Engineer: What is the target, and where does the binder sit on it?

Analyst: It is a thioredoxin-like fold domain-containing protein from a Dehalococcoidia bacterium, and the sequence may be only one domain of it. The site is mostly nonpolar. A loop running from A50 to V55 meets a strand from E63 to M67, with charged R48 and E63 toward the edges. The binder is a 68-residue minibinder made of helices. Its helix 1 and the following loop lie on V53 to V55, helix 2 reaches R48, and helix 3 runs along the strand.

Engineer: Here are the sequences.
Target: MAQRELYLYVVDGCETCQRARARLESCKTIAARGTLVVRSLSEPSTKRPAALVGVPSVMLEGEIIAMGTPDCCAVGALLAAMDRE
Starting binder: MRELFRRFIRELDEVLGGEMDFLPELAELTIRELSDSELSRIIRKHARIIAAQHPKARDIAERFERAA

Structure prediction before any mutation:
């Protein structure tokens, strides 16, 4: 069964992005229900979502759900709620 | 609506610049690519996210949510 993909948008050399990535990679509530996919806007192949105005930002199912470093528990709860549907 | 979106990003950057990097080139691409109604929707969605995640920007977010 396919798991949900959380996209973390970053740019190279961004310290706040590195901290957000580290926080989310260690987040067991996300790992239990989905896969974290890091997308760097510094890579030319990365398609920019039109709503993206800053980094780090988190996207789930085409929608920005967090700007800055999100709370792991809040993201995990959102994923759990979506699985019950 | 376009100038409202620019002011929204500028005010967020002034308060939240230590928490995230707002990228002016991204904001200008968004303004160029989207209609006024799409920009209004994005301001309102982003304001709700910002108000929930960043208490020090809550007043800014609520002002722009009402204005959009």
């Amino acid at each position: 069964m396919a798991q949900r993909e959380l996209y973390l948008y970053v740019v190279d050399g961004c310290e706040t992005c590195q901290r957000a990535r580290a926080r989310l990679e260690s987040c067991k509530t996300i790992a239990a229900r989905g896969t974290l996919v890091v997308r760097s806007l510094s890579e030319p192949s990365t398609k920019r979502p039109a709503a993206l105005v800053g980094v780090p930002s988190v996207m789930l199912e085409g929608e920005i759900i967090a700007m800055g470093t999100p709370d792991c528990c809040a993201v995990g709860a959102l994923l759990a709620a979506m699985d019950r549907e | 609506m376009r100038e409202l979106f620019r002011r929204f990003i500028r005010e967020l950057d002034e308060v939240l610049g230590g928490e995230m990097d707002f990228l002016p080139e991204l904001a200008e691409l968004t303004i160029r690519e989207l209609s006024d109604s799409e920009l209004s929707r994005i301001i309102r969605k982003h304001a709700r996210i910002i108000a929930a995640q960043h208490p020090k920007a809550r007043d800014i977010a609520e002002r722009f949510e009402r204005a959009a």

Analyst: One caution first: the structures and the binding outcomes we discuss are all computed, and none has been measured.

Engineer: The first mutant is L26S. L26 is on the binder's helix 2 and packs against target R48, L52 and V53. Could this change cost the binder some of its grip?

Analyst: No, the predicted grip tightens, so L26S becomes the current lead. S26 hydrogen-bonds to R48 through both its backbone and its side chain, and its side chain also bonds to the backbone of L52. Elsewhere, binder L23 now packs on G54, and R41 forms a salt bridge with E63. A likely reason is that serine offers polar contacts that leucine cannot.

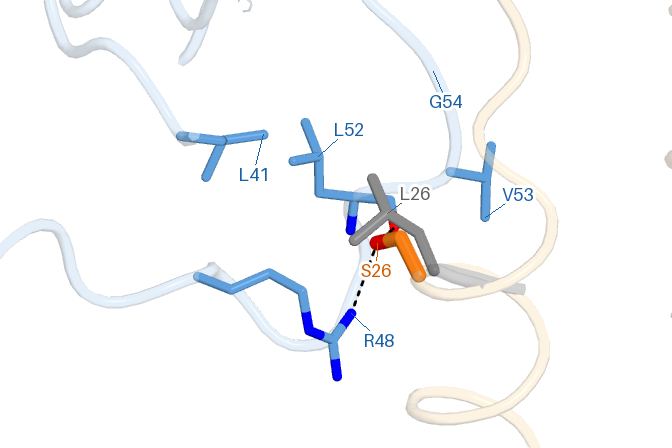
Close-up of L26S, with the old side chain in gray, the new one in orange, and target residues L41, R48, L52, V53 and G54 in blue. Here and below, any dashes link polar atoms that lie close in one sampled model; some don't hold up in repeat predictions, and the text doesn't count them.

Engineer: Next is D21E, in the loop after helix 1. D21 pairs backbone to backbone with target V55. I'm thinking about this change for the binder. Worth it?

Analyst: Not for binding; no change is predicted, and the current lead stays. E21 keeps the same backbone pairing with V55. Both side chains are acidic, which probably explains why so little shifts.

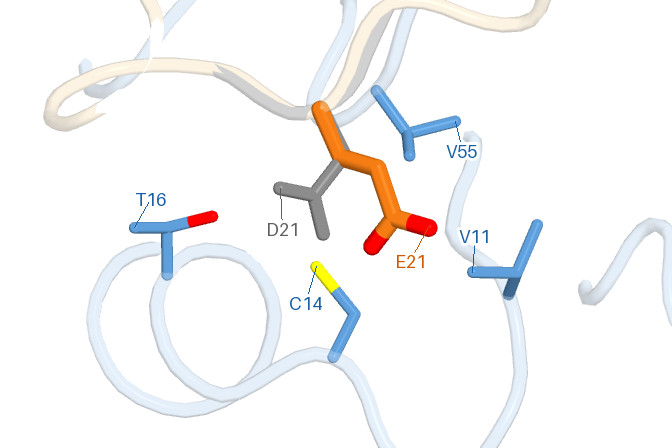
Close-up of D21E, with target residues V11, C14, T16 and V55.

Engineer: A27V, on helix 2. A27 only just reaches target L52 and V53. Good or bad for binding?

Analyst: Good, by prediction, and the mutant becomes the current lead, now carrying S26 and V27. V27 packs on V53, plausibly because valine is larger than alanine and still nonpolar. G18 also gains a backbone hydrogen bond to T16. The hydrogen bonds from S26 disappear from the model, though, so they may matter less than they first seemed to.

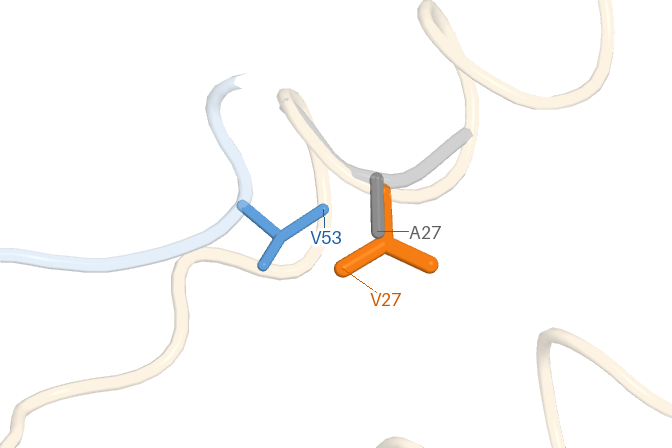
Close-up of A27V, with target residue V53.

Engineer: L29K, also on helix 2, where L29 packs on target R48. Suppose it were present. Would this become a poorer binder?

Analyst: No, about as good as before, according to the prediction, so the current lead stands. K29 still lies against R48, while G18 loses its hydrogen bond to T16. The surviving contact may account for the flat result. Two positive charges side by side offer no obvious gain.

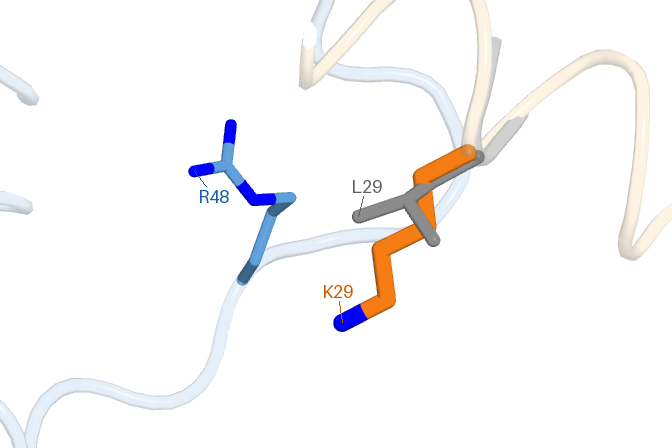
Close-up of L29K, with target residue R48.

Engineer: Now four changes together: E14K, D21E, S26L and L34F. E14, on helix 1, has no steady target contact. D21 pairs with the backbone of V55. S26 sits close to R48, L52 and V53 without packing firmly, and L34, in the loop after helix 2, is similarly marginal at A50. I only have budget for variants that improve binding. Does this set qualify?

Analyst: It doesn't; predicted binding is flat, and the current lead stays. L26 packs on R48, L52 and V53 again, and F34 packs on A50 and A51. K14 still touches nothing, and E21 keeps its pairing. Meanwhile I9 lets go of V53, and L23 lets go of V11 and G54. The new nonpolar contacts may simply be offset by those losses.

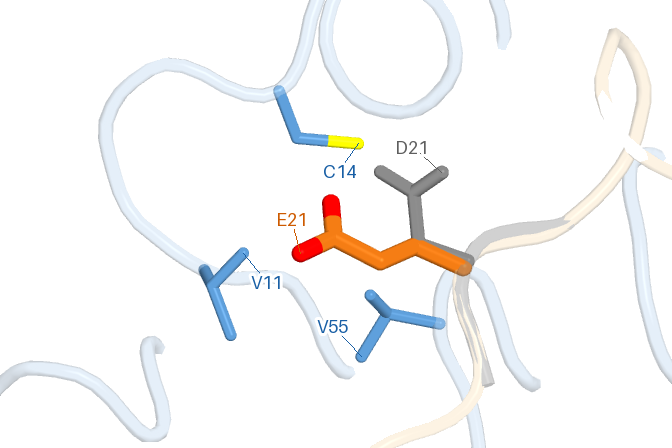
Close-up of D21E from the four-change mutant, with target residues V11, C14 and V55.

Engineer: D21E again, by itself, now that the current lead has V27. D21 still pairs with the backbone of V55. Could it cost the binder some grip?

Analyst: No, the grip is predicted to stay as before, and so does the current lead. E21 keeps the V55 pairing, though G18 loses its bond to T16. As before, swapping one acid for another probably alters little here.

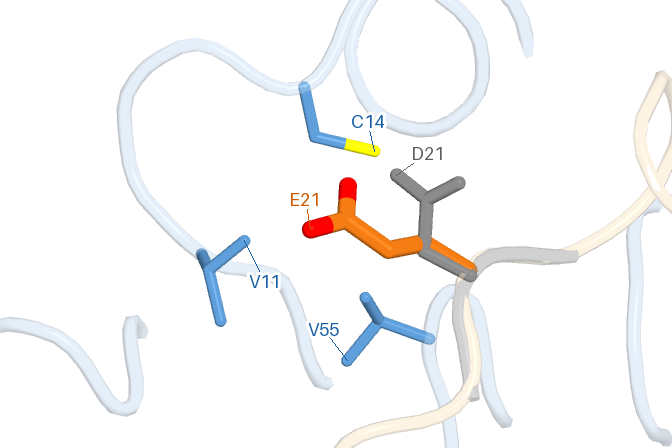
Close-up of D21E alone in the current lead, with target residues V11, C14 and V55.

Engineer: I'm considering A52S, on helix 3. A52 has no steady contact with the target. Worth it?

Analyst: Not for binding; no change is expected, and the current lead holds. S52 makes no steady contact either. A small residue replaces a small residue away from the interface, so a flat result is unsurprising.

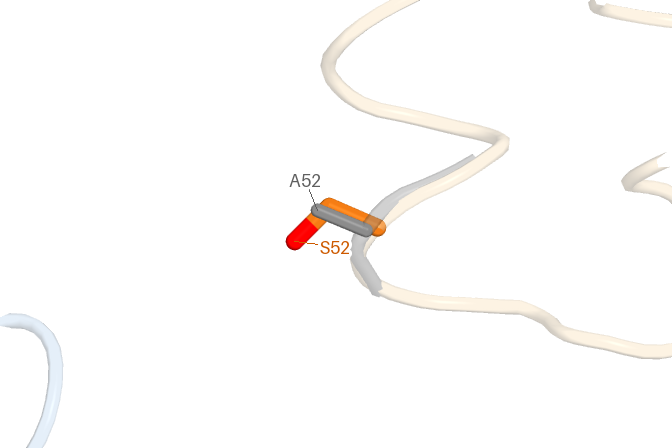
Close-up of A52S, with no target residue close enough to be drawn.

Engineer: D59A, on helix 4. D59 has no steady target contact either. Good or bad for binding?

Analyst: Neither good nor bad, as modelled, and the current lead is kept. A59 touches nothing on the target. The change removes a negative charge, but probably too far from the site to matter.

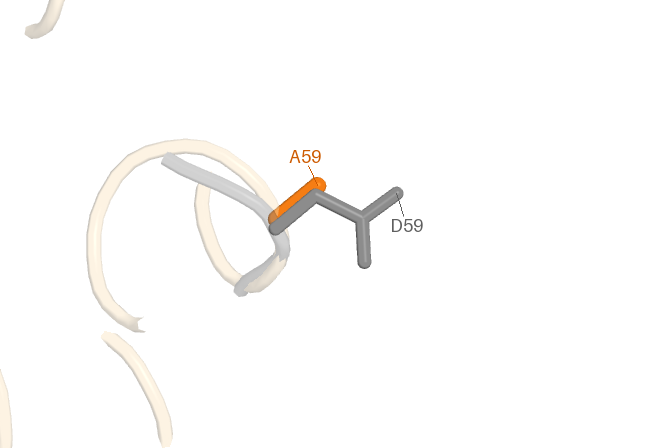
Close-up of D59A, with no target residue close enough to be drawn.

Engineer: Another group: I9L, L23Y, L29A and R41Y. I9, on helix 1, packs on V53. L23, in the loop, packs on V11, G54 and V55 and pairs backbone to backbone with V53. L29 packs on R48, and R41, on helix 3, has no steady contact. Suppose all four were present. Would this become a poorer binder?

Analyst: Yes, a much poorer one, according to the prediction, so the current lead stays. L9 still packs on V53. Y23 keeps its backbone pairing and its contact with V11 and adds L41, but loses G54 and V55. A29 hardly reaches R48, and Y41 hardly reaches E63. Elsewhere, Q53 loses a hydrogen bond to the backbone of T69, and G18 loses its bond to T16. The bulky tyrosine at 23 may fit poorly, but the set cannot say which change does the damage.

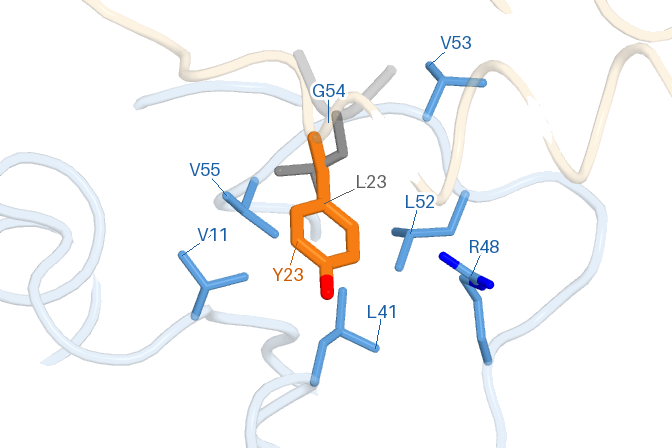
Close-up of L23Y, with target residues V11, L41, R48, L52, V53, G54 and V55.

Engineer: Four on helix 3: H46Y, I49L, I50F and Q53D. H46 hydrogen-bonds to the backbone of A51 and packs on A51, I64 and M67. I49 packs on I64, I65, A66 and M67, and I50 packs on M67. The side chain of Q53 hydrogen-bonds to the backbone of M67 and T69. Does this mutant qualify for my budget?

Analyst: It doesn't; predicted binding goes down, and the current lead remains. Y46 keeps its contacts and adds V53, and F50 still packs on M67. L49, however, loses I64 and A66, and D53 loses every steady contact. Aspartate is shorter than glutamine and negatively charged, so the loss at 53 may contribute, but the four changes are not separated.

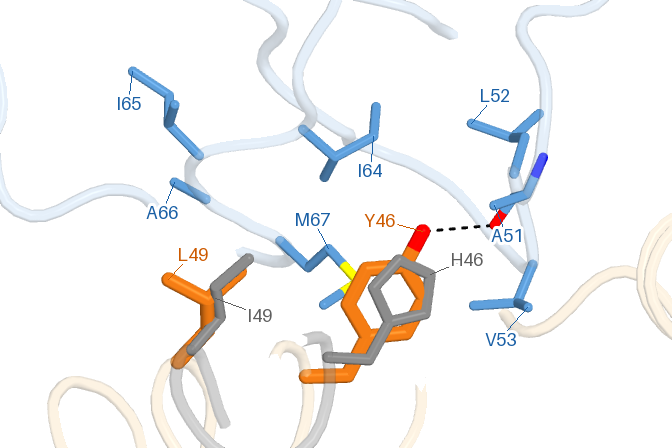
Close-up of H46Y and I49L, with target residues A51, L52, V53, I64, I65, A66 and M67.

Engineer: R41A by itself. In the current lead, R41 has no steady target contact. Could losing the arginine cost some grip?

Analyst: No, the predicted grip stays as before, and the current lead is unchanged. A41 has no steady contact either. With no firm partner for the arginine's charge, there was probably little to lose.

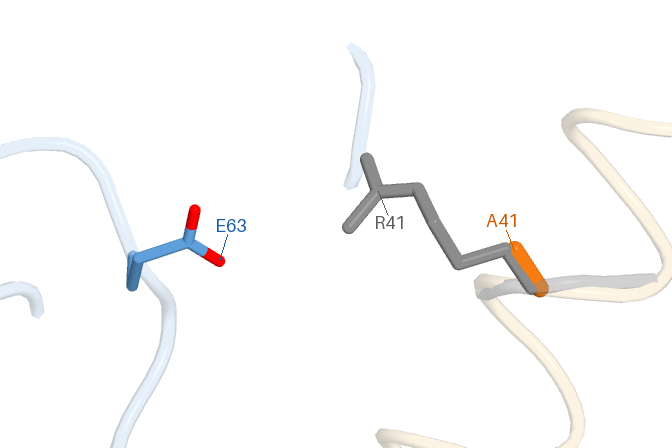
Close-up of R41A, with target residue E63.

Engineer: I'm thinking about F5Y, F22A, L23F and R41Q together. F5, on helix 1, and F22, in the loop, both pack on V53. L23 packs on V11, G54 and V55 and pairs with the backbone of V53, while R41 has no steady contact. Worth it?

Analyst: Probably not; binding is predicted to fall a long way, and the current lead stays. Y5 still packs on V53, and Q41 touches nothing. A22 and F23 make only marginal contact, and the backbone pairing at 23 is gone. V27 also comes off V53, and E33 loses its salt bridge with R48. Removing the large nonpolar side chain at 22 and disturbing 23 are both plausible causes, but nothing here separates them.

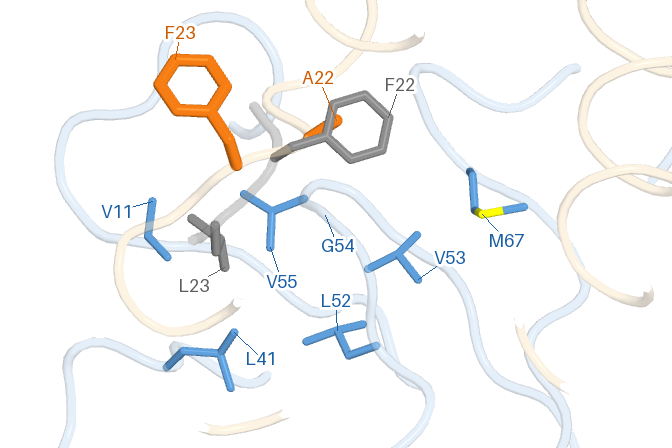
Close-up of L23F and F22A, with target residues V11, L41, L52, V53, G54, V55 and M67.

Engineer: I50L, on helix 3, where I50 packs on M67. Good or bad for binding?

Analyst: Bad, by prediction, and the current lead stands. L50 still packs on M67, and S26 even regains its hydrogen bonds to R48 and L52. M20 comes off G68, and G18 loses T16, though that second loss also appears in mutants predicted to be flat. The contacts don't really explain the drop. Leucine and isoleucine are equally nonpolar but differ in shape, so fit is one possibility.

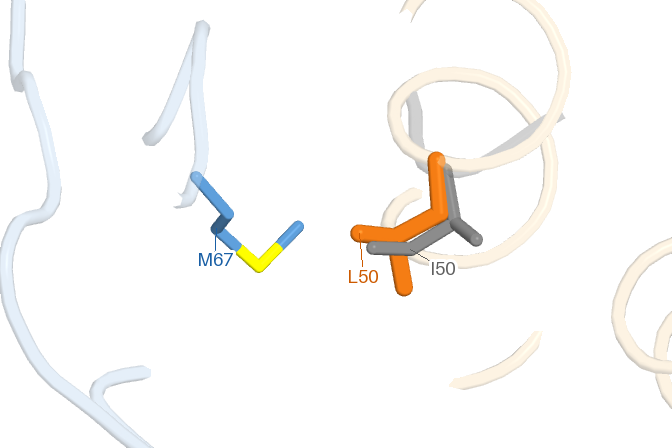
Close-up of I50L, with target residue M67.

Engineer: R41F. As before, R41 has no steady contact. Suppose this change were present. Would it make a poorer binder?

Analyst: No, one about as good as before is predicted, so the current lead is kept. F41 finds no steady contact. S26 regains side-chain hydrogen bonds to R48 and the backbone of L52, while G18 loses T16. Position 41 probably lies too far out for its side chain to count for much.

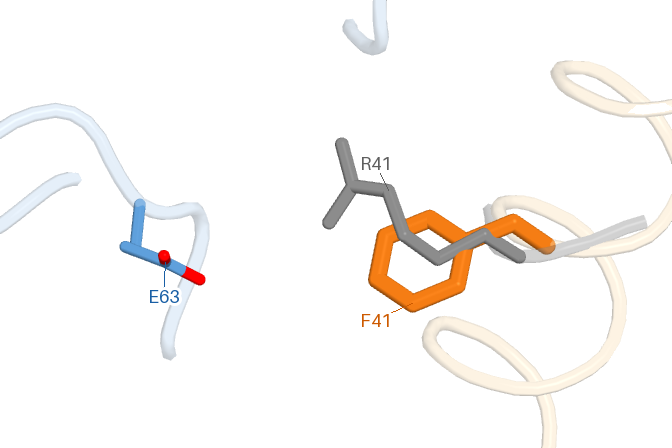
Close-up of R41F, with target residue E63.

Engineer: M20Y, D21V, S26W and L29Q together. M20, in the loop, packs on G54, M67 and G68. D21 pairs with the backbone of V55, S26 is marginal at R48, L52 and V53, and L29 packs on R48. Does this set qualify as an improvement?

Analyst: It doesn't; binding is predicted to be flat, and the current lead stays. New contacts are plentiful, all the same. Y20 hydrogen-bonds to S57 and the backbone of G54, and packs on V55 and P56. W26 spreads over seven target residues, from V11 to V55. Q29 hydrogen-bonds to R48, and V21 keeps the backbone pairing. But F5 and I9 both come off V53, and L23 comes off V11. The large aromatics may gain contact at the expense of helix 1.

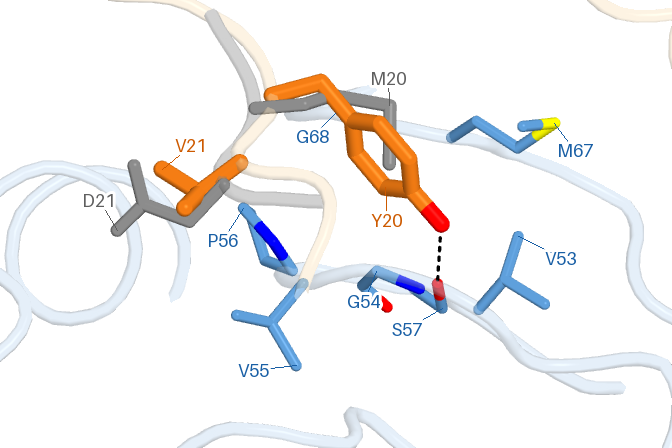
Close-up of M20Y and D21V, with target residues V53, G54, V55, P56, S57, M67 and G68.

Engineer: G17P, D21E, L23N and L34F together. G17, in the loop after helix 1, has no steady contact. D21 pairs with the backbone of V55. L23 packs on V11, G54 and V55 and pairs with the backbone of V53, and L34 is marginal at A50. Could this set cost the binder some of its grip?

Analyst: No, the predicted grip tightens, and this mutant becomes the current lead. N23 gives up its packing but keeps the backbone pairing with V53. E21 keeps its own pairing and now packs on C14, and F34 packs on A50. F22 adds G54, and S26 packs on R48 and V53. P17 still touches nothing, and E33 loses its salt bridge with R48. Small, polar asparagine may suit the backbone pairing at 23, but the gain belongs to the set. D21E by itself was flat both times.

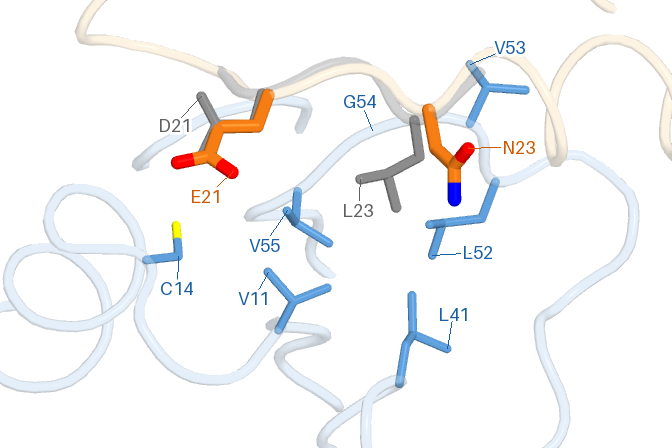
Close-up of L23N and D21E, with target residues V11, C14, L41, L52, V53, G54 and V55.

Engineer: So where does that leave the design?

Analyst: That last mutant is the best overall, and it is predicted to bind far better than the starting design. It carries G17P, D21E, L23N, L26S, A27V and L34F.
Final binder: MRELFRRFIRELDEVLPGEMEFNPESVELTIREFSDSELSRIIRKHARIIAAQHPKARDIAERFERAA

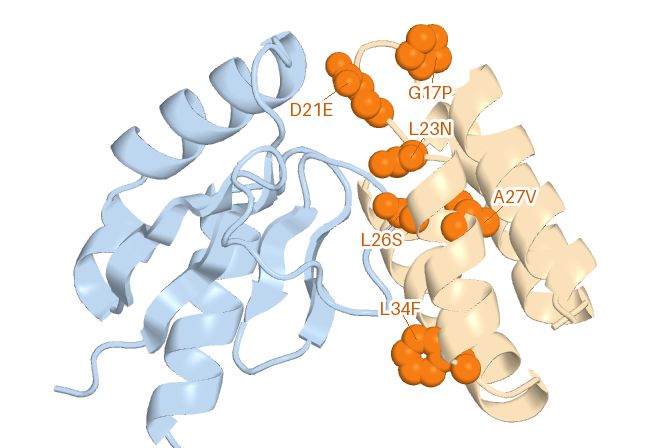
The whole final complex, with the target in pale blue, the binder in pale orange, and the side chains that differ from the start as orange spheres.

Engineer: What does this target want from a binder?

Analyst: The predictions favor nonpolar side chains against V53: F5, I9 and F22, plus valine at 27, the one position there where a single change helped. F22 looks worth keeping, although its loss was modelled only within a group.

In the loop, backbone pairing with V53 and V55 seems to matter more than side-chain bulk. Position 21 tolerates aspartate or glutamate, and valine appeared in a flat set. At 23, asparagine belongs to the best set, while tyrosine and phenylalanine each came with a steep predicted loss, so aromatics are best avoided there, with some doubt.

On helix 2, serine at 26 beat leucine in the starting design, and later sets with leucine or tryptophan there gave no gain. Position 29 accepts leucine or lysine against R48.

On helix 3, keep isoleucine at 50, since even leucine is predicted to weaken binding. I49 and Q53 line the strand from I64 to M67, and the predictions favor keeping both, though their replacements were tried only together. Positions 41, 52 and 59 offer little to gain.

Above all, more contacts did not reliably mean stronger predicted binding. A new side chain has to earn its place without pulling others off V53.